How does a small helical protein grip a surface that water already suits so well? The site on this target, a bacterial Ig-like domain-containing protein from Micromonosporaceae, spreads over strands and loops rich in charged and polar groups, with a few aromatic and aliphatic side chains among them. A binder has to cover the greasy parts while replacing the hydrogen bonds that the polar parts make with water.

The target sequence is: MEKGSLWSDGSIEVAGTDVSESTVTLKAEADLTALDLTIRVVMTPGLGDQGATHDVTGGAITATVERRSGALLYHFVLREGTTLPAGTYRFTARYGHDGAGRDATDDTYEAFATDADRRRPHVYGNFDVTD

The starting minibinder, 94 residues long, is: QERRYTVEELEERIEAFAELAEDFEDEDDREYFNFLADNSRRKLERVKEYAKTDPEKYEAGLYYLEDDLEEFIARAKDKAARERVREFIERYLR

Predicted complex (target, then binder):
Amino acid sequence: MEKGSLWSDGSIEVAGTDVSESTVTLKAEADLTALDLTIRVVMTPGLGDQGATHDVTGGAITATVERRSGALLYHFVLREGTTLPAGTYRFTARYGHDGAGRDATDDTYEAFATDADRRRPHVYGNFDVTD
Amino acid sequence: QERRYTVEELEERIEAFAELAEDFEDEDDREYFNFLADNSRRKLERVKEYAKTDPEKYEAGLYYLEDDLEEFIARAKDKAARERVREFIERYLR
């Protein structure tokens, strides 16, 4: 998806029979002064968090995981007062599930950003397992 | 847990939400809320497929869809209310 200076893509890699990784790739064409990304992994049998990772350096991203009755929410938030330089960044939710072939059709992501030109792009989407 | 809505009522609520989404003047808001409406529509269709084959999944699916849809409607109502306040300020309190 593309909005203003921000491009997004959501993909899933099967990491094992009962483990998957959902990755959001963000491409920023301008520096970001705020970023709030949520990866929503809907509840399916055996769903359990196995970690949140990203490739942003300098400890600029606070990553947290929240379990709700209907989903695991993976939050990636740019620390206040930090600038994320223009570039391509990956944010990954890793989770366990019962058996191969978990239905990810209802999983989503949303990102709110502010860029250096004071634009406020909002990108969102579903995940494509084949990518 | 007890569901608040029948399948038919959920269908009606999803379509009413889609109509609310189309009423936004901002193209980005229309696109976003239509995205949420489309996801809700597809989820309901998949949940309906479980009615015969997996009753527990059917009931859980309807329950989670109700919660999600309530949140999506609340987001749209909040956005619309903020736009009305902004318009009032611009018209009367300039």

All structures and binding effects here are predicted by computation, and none is measured. Each variant is made from the best design so far, the incumbent, and compared with it.

True or false: would F35L with L36N boost the binder's predicted affinity?

Prediction: False; affinity falls sharply. In the binder's second helix, Phe35 lies against the target's Thr108, Tyr124, Gly125 and Asn126, while Leu36 grazes target Glu110. The variant has no reliable modelled pose. Leucine may cover this patch less well than a flat ring, but the polar Asn36 could share the blame.

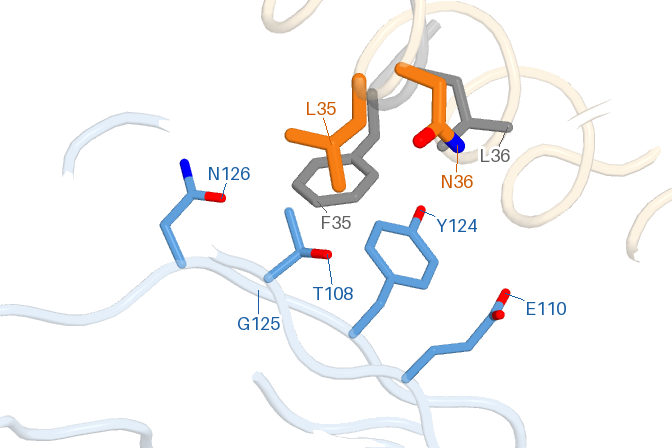
F35L and L36N near target Thr108, Glu110, Tyr124, Gly125 and Asn126, with old side chains gray, new ones orange and target residues blue. Throughout, dashed lines are the polar contacts of just the one model drawn; the text counts only contacts that most of the models share.

Could you check whether F35R with Y64F gives the target a stronger predicted partner?

Prediction: No, a much weaker one. Arginine puts a charge where the binder's Phe35 ring sits. In a binder loop, Tyr64 loses the hydroxyl available for its hydrogen bond to the backbone of target Ser69. No dependable pose emerges to separate these effects.

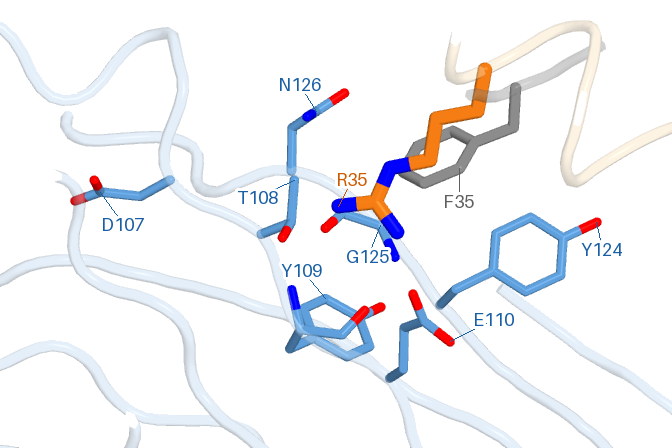
F35R laid onto the earlier design's pose, near target Thr108, Glu110, Tyr124 and Asn126.

How is the variant with R46D and Y64K expected to bind, compared with the incumbent?

Prediction: It binds far more weakly. Arg46, in the binder's second helix, forms salt bridges with target Asp103 and Asp106, whereas aspartate only brushes target Thr105. Binder Lys64 gives up the tyrosine's contacts with target Ser69 and Gly70 and lands near target Arg40. Both changes plausibly bring an unsuitable charge to their surroundings.

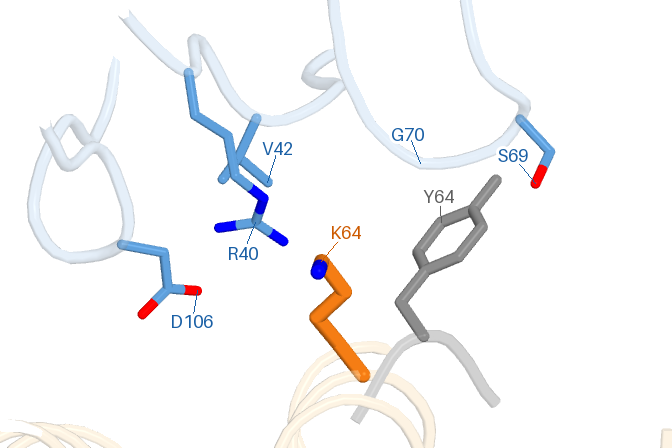
Y64K with target Arg40, Val42, Ser69, Gly70 and Asp106.

Is it true that F35Y with R42I raises the computed affinity?

Prediction: False; affinity goes down. Binder Tyr35 keeps most of the ring's packing and hydrogen-bonds to target Asn126 and the Gly125 backbone, but leaves Thr108. Further along the helix, Ile42 cannot make the arginine's hydrogen bond to target Asn126. New hydrogen bonds need not repay what is lost, perhaps because their partners must first shed water.

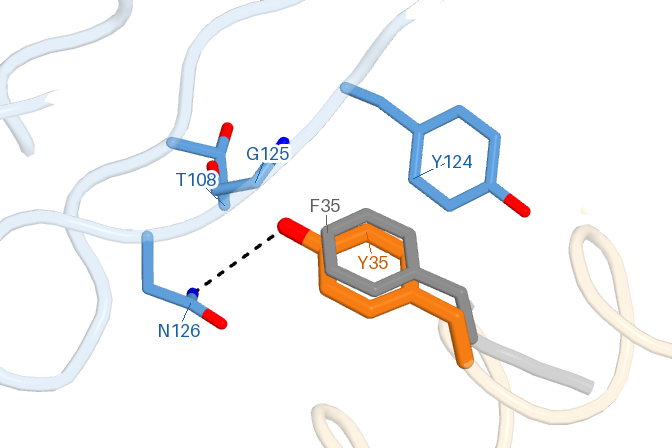
F35Y beside target Thr108, Tyr124, Gly125 and Asn126.

Do E31Y and Y50H give the target a stronger modelled partner?

Prediction: No, a weaker one. Both sit in the binder's second helix. Position 31 trades a salt bridge with target Lys3 for packing against target Tyr124, and position 50 loses a faint contact with target Asp103. The contacts do not settle which change is costly.

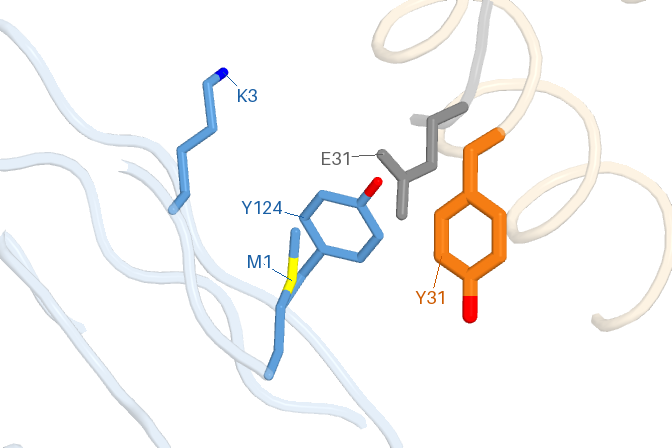
E31Y with target Met1, Lys3 and Tyr124.

How would you expect the K57Y variant to bind, relative to the incumbent?

Prediction: It binds more tightly, and becomes the incumbent. Lys57, in the binder's third helix, has no lasting contact, but tyrosine rests against the target loop of Met43, Thr44 and Pro45. Methionine and proline offer good surfaces for an aromatic ring, which probably helps. The pose also shifts: binder Tyr64 leaves target Ser69 and Gly70, while binder Glu2 meets target Arg68 and hydrogen-bonds to Ser69. The benefit may come from this whole rearrangement.

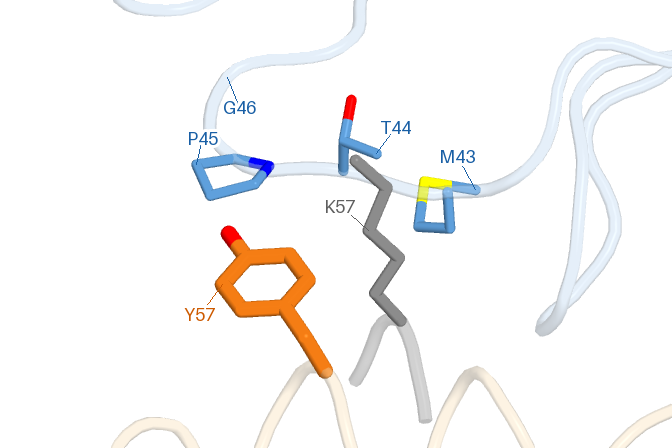
K57Y with target Met43, Thr44, Pro45 and Gly46, the old binder laid onto the new pose.

True or false: with Tyr57 carried forward, would L62S lift predicted affinity?

Prediction: False; affinity drops steeply. Leu62 makes no steady contact with the target, and serine only skims target Gly70. Yet the binder shifts, its Glu2 loses contacts with target Arg68 and Ser69, and its Asp68 approaches the like-charged target Glu110. The leucine may support the third helix from within the binder.

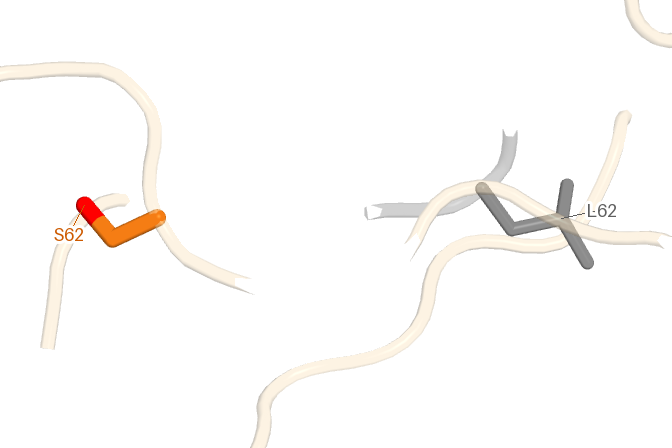
L62S, the old binder laid onto the new pose, with no target residue close enough to draw.

Can you tell whether A60N makes a stronger predicted partner?

Prediction: No, a far weaker one. Ala60, a helical turn from Tyr57 on the binder, fits against target Met43. Asparagine instead grazes target Gly70 in a shifted pose, and Tyr57 loses target Thr44. A larger, polar side chain seems ill suited to this close approach.

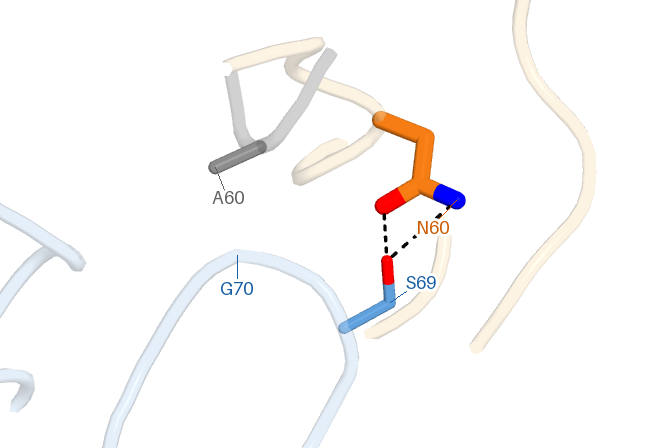
A60N near target Ser69 and Gly70, the old binder laid onto the new pose.

How does modelled binding respond to F35Q together with R42N?

Prediction: It becomes much weaker. The incumbent's Phe35 covers target Thr108, Tyr124 and Gly125, and its Arg42 hydrogen-bonds to target Asn126. With amides at both positions, the binder cannot be placed with confidence. Glutamine lacks the ring's nonpolar face and asparagine lacks arginine's reach, so either could matter.

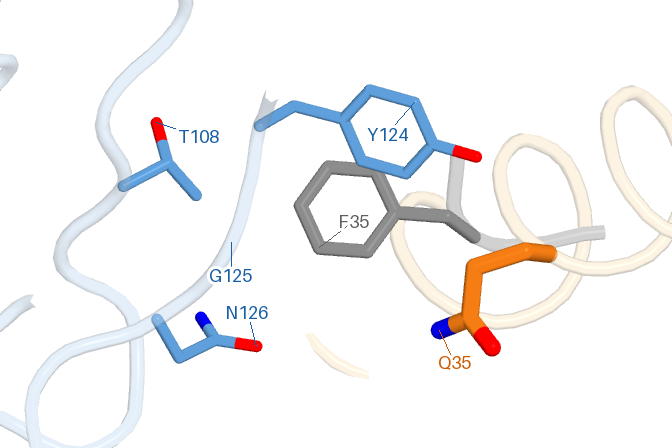
F35Q laid onto the earlier design's pose, with target Thr108, Tyr124, Gly125 and Asn126.

True or false: does E2D increase the computed affinity?

Prediction: False; affinity falls a long way. Glu2, in the binder's opening loop, lies against target Arg68 and Ser69, hydrogen-bonding to the Ser69 side chain and the backbone of Ser69 and Gly70. Aspartate keeps only the side-chain bond. The pose shifts, and binder Tyr57 and Ala60 leave target Met43. Since the charge is unchanged, reach appears to matter.

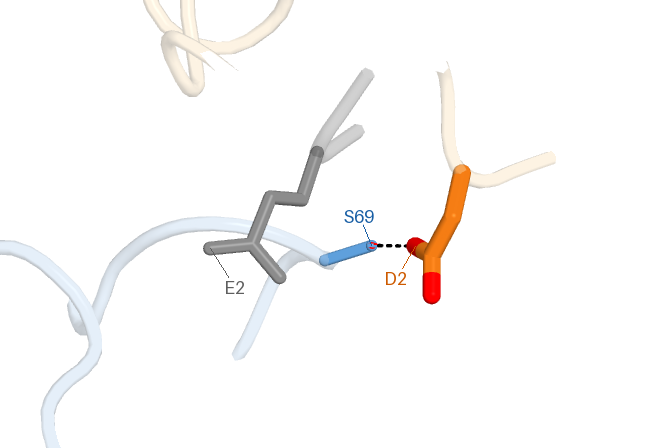
E2D beside target Ser69, the old binder laid onto the new pose.

Would E2K offer the target a stronger predicted partner?

Prediction: No, a much weaker one. Lysine has length, but its ammonium group cannot accept hydrogen bonds as glutamate does, and it may be repelled by target Arg68. It makes only glancing contact with target Ser69, and binder Ala60 again loses target Met43.

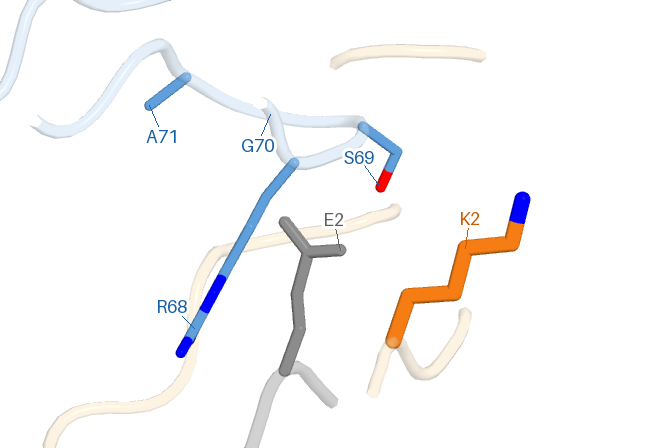
E2K with target Arg68, Ser69, Gly70 and Ala71.

How does the E2Y variant compare with the incumbent in modelled binding?

Prediction: It binds far more weakly. Tyrosine leans on target Ser69 without the glutamate's hydrogen bonds, while binder Tyr57 and Ala60 part from target Met43. Taken together, the changes at position 2 suggest a need for both a carboxylate and enough length to deliver it.

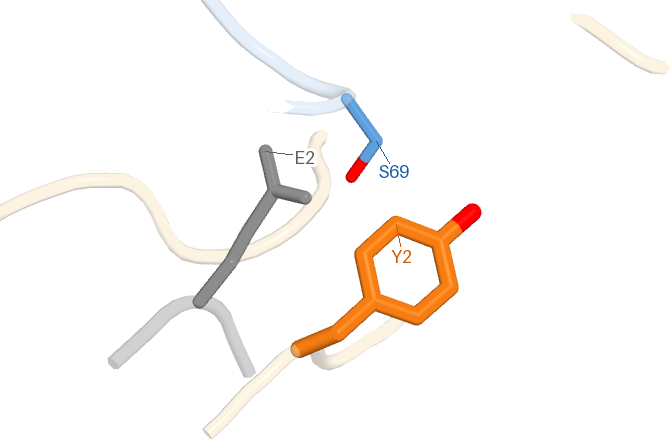
E2Y beside target Ser69, the old binder laid onto the new pose.

Is it true that K43A with Y63I improves predicted affinity?

Prediction: False; affinity goes down. Lys43, in the binder's second helix, lies against target Asp106, which alanine scarcely reaches. In the third helix, isoleucine loses the contact of Tyr63 with target Ser69. The pose shifts, and binder Tyr64 takes over Ser69 contacts from Glu2. Either smaller side chain could be responsible.

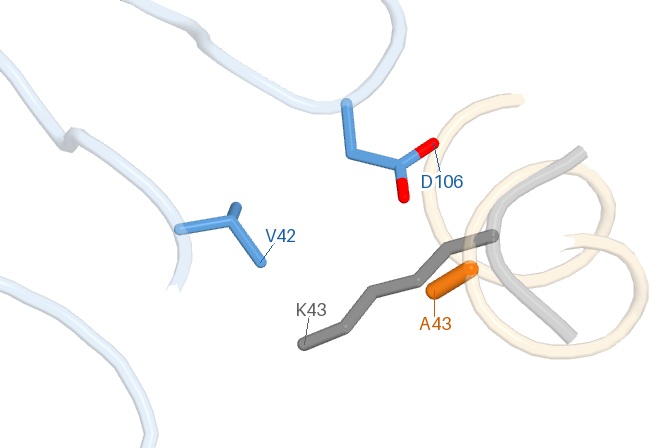
K43A with target Val42 and Asp106.

Could you check whether Y57F with L65S makes a stronger computed partner?

Prediction: No, a far weaker one. Binder Phe57 no longer holds the target's Met43 loop, and Ser65, in a binder loop, loses the leucine's packing against target Arg68 and Leu73. The shifted pose also brings binder Lys43 near target Arg40, another positive charge. It is tempting to blame the missing hydroxyl, but losing the leucine could equally have displaced the ring.

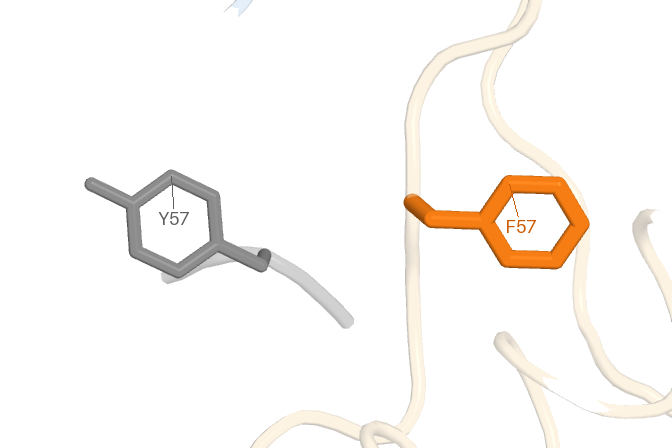
Y57F, the old binder laid onto the new pose, with no target residue near enough to draw.

How is the A60M variant expected to bind?

Prediction: It binds much more weakly than the incumbent. Although methionine offers more nonpolar surface, it hardly touches target Met43, where alanine sits closely. The binder shifts, and its Glu2 loses its bonds to target Ser69. With asparagine also faring badly here, size looks a likelier limit than polarity.

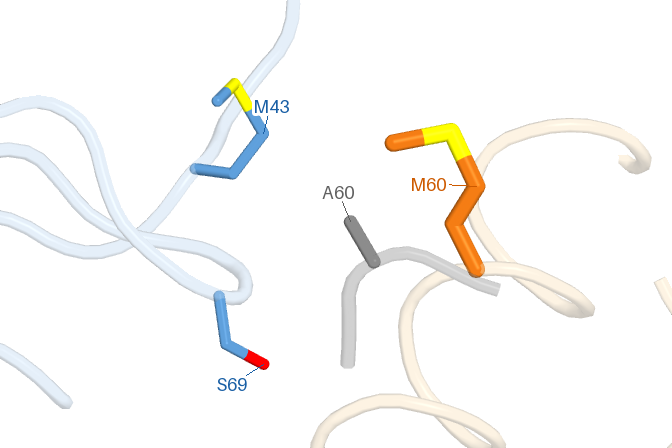
A60M with target Met43 and Ser69.

True or false: would E31A with K43H boost predicted affinity?

Prediction: True, affinity goes up, and this variant becomes the incumbent. Binder Ala31 gives up the salt bridge to target Lys3 and just brushes target Tyr124. Binder His43 keeps the packing against target Asp106 and adds a hydrogen bond to it. Along the same helix, Phe35 regains target Asn126, while Asn39 and Arg42 bond to the backbone of target Asp106 and Thr105, respectively. The helix appears better seated, though neither change can be credited alone.

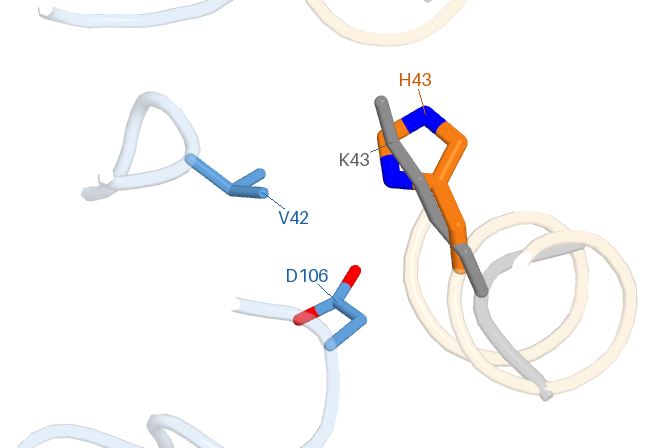
K43H with target Val42 and Asp106.

With Ala31, His43 and Tyr57 in the incumbent, do A31V and R75M make a stronger predicted partner?

Prediction: No, a much weaker one. Replacing Arg75 in the binder's fourth helix removes a positive charge near target Lys3, but methionine finds no lasting contact. The binder adopts a different pose, with position 31 against target Asp106 instead of near Tyr124. Branched valine suits a helix less well than alanine, although the contacts do not reveal what causes the move.

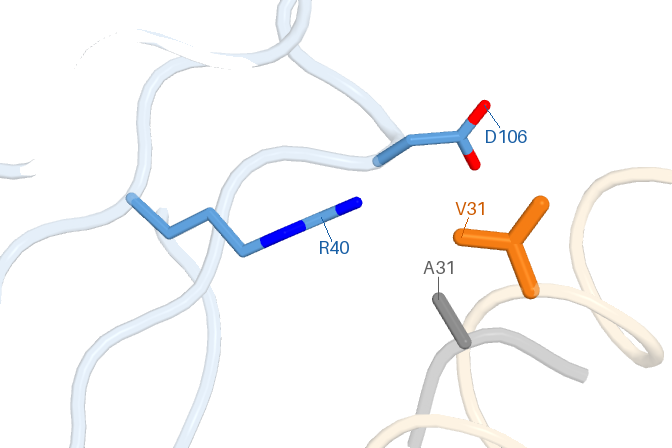
A31V near target Arg40 and Asp106, the old binder laid onto the new pose.

How does modelled binding change with Y57R and F72Y?

Prediction: It becomes far weaker. Binder Arg57 retains target Pro45 but loses Met43 and Thr44. In the fourth helix, Phe72 rests on target Phe112, whereas tyrosine merely skims target Arg40. The pose shifts, breaking the bonds from binder Glu2 to target Ser69. Disrupting either aromatic contact could account for the decline.

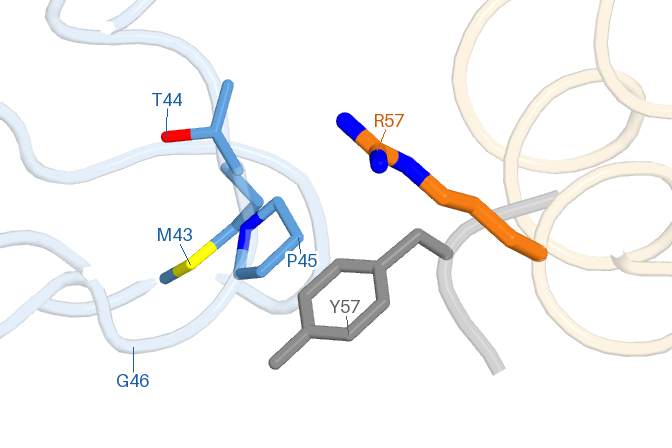
Y57R with target Met43, Thr44, Pro45 and Gly46.

The best design overall carries E31A, K43H and K57Y. It is predicted to bind far better than the starting design, with a confidently modelled interface.

Its sequence is: QERRYTVEELEERIEAFAELAEDFEDEDDRAYFNFLADNSRRHLERVKEYAKTDPEYYEAGLYYLEDDLEEFIARAKDKAARERVREFIERYLR

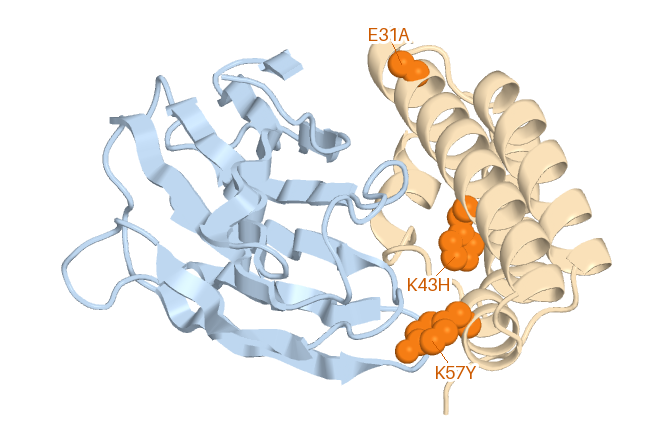
The whole final complex, with the target pale blue, the binder pale orange and the side chains changed by E31A, K43H and K57Y as orange spheres.

What, then, does this target want? The predictions favor a binder helix that is aromatic where it crosses the target's strands and polar where it meets the acidic loop. Binder Tyr32 lies against target Glu110, His122 and Tyr124, and binder Phe35 covers Thr108 and the stretch from Tyr124 to Asn126. Every variant replacing Phe35 fares worse, though each carries another change too. Further along, binder Asn39, Arg42, His43 and Arg46 supply hydrogen bond donors and positive charge to target Asp103, Thr105, Asp106 and Asn126. Alanine suffices at binder position 31, with binder Asp26 and Asp28 pairing with target Lys3.

Around that helix, the predictions favor tyrosine at binder position 57 against the target's Met43 loop, a small alanine at 60 beside it, and glutamate at 2 to reach target Ser69. They also favor keeping binder Leu62 and, less certainly, Leu65 and Phe72. They argue against added bulk at position 60, a shorter, basic or aromatic residue at position 2 and, from paired changes, an acid facing the target's aspartates or a lysine beside its Arg40. Many unfavorable changes also undo contacts far from the altered residue, so a side chain is best judged by how the whole binder sits.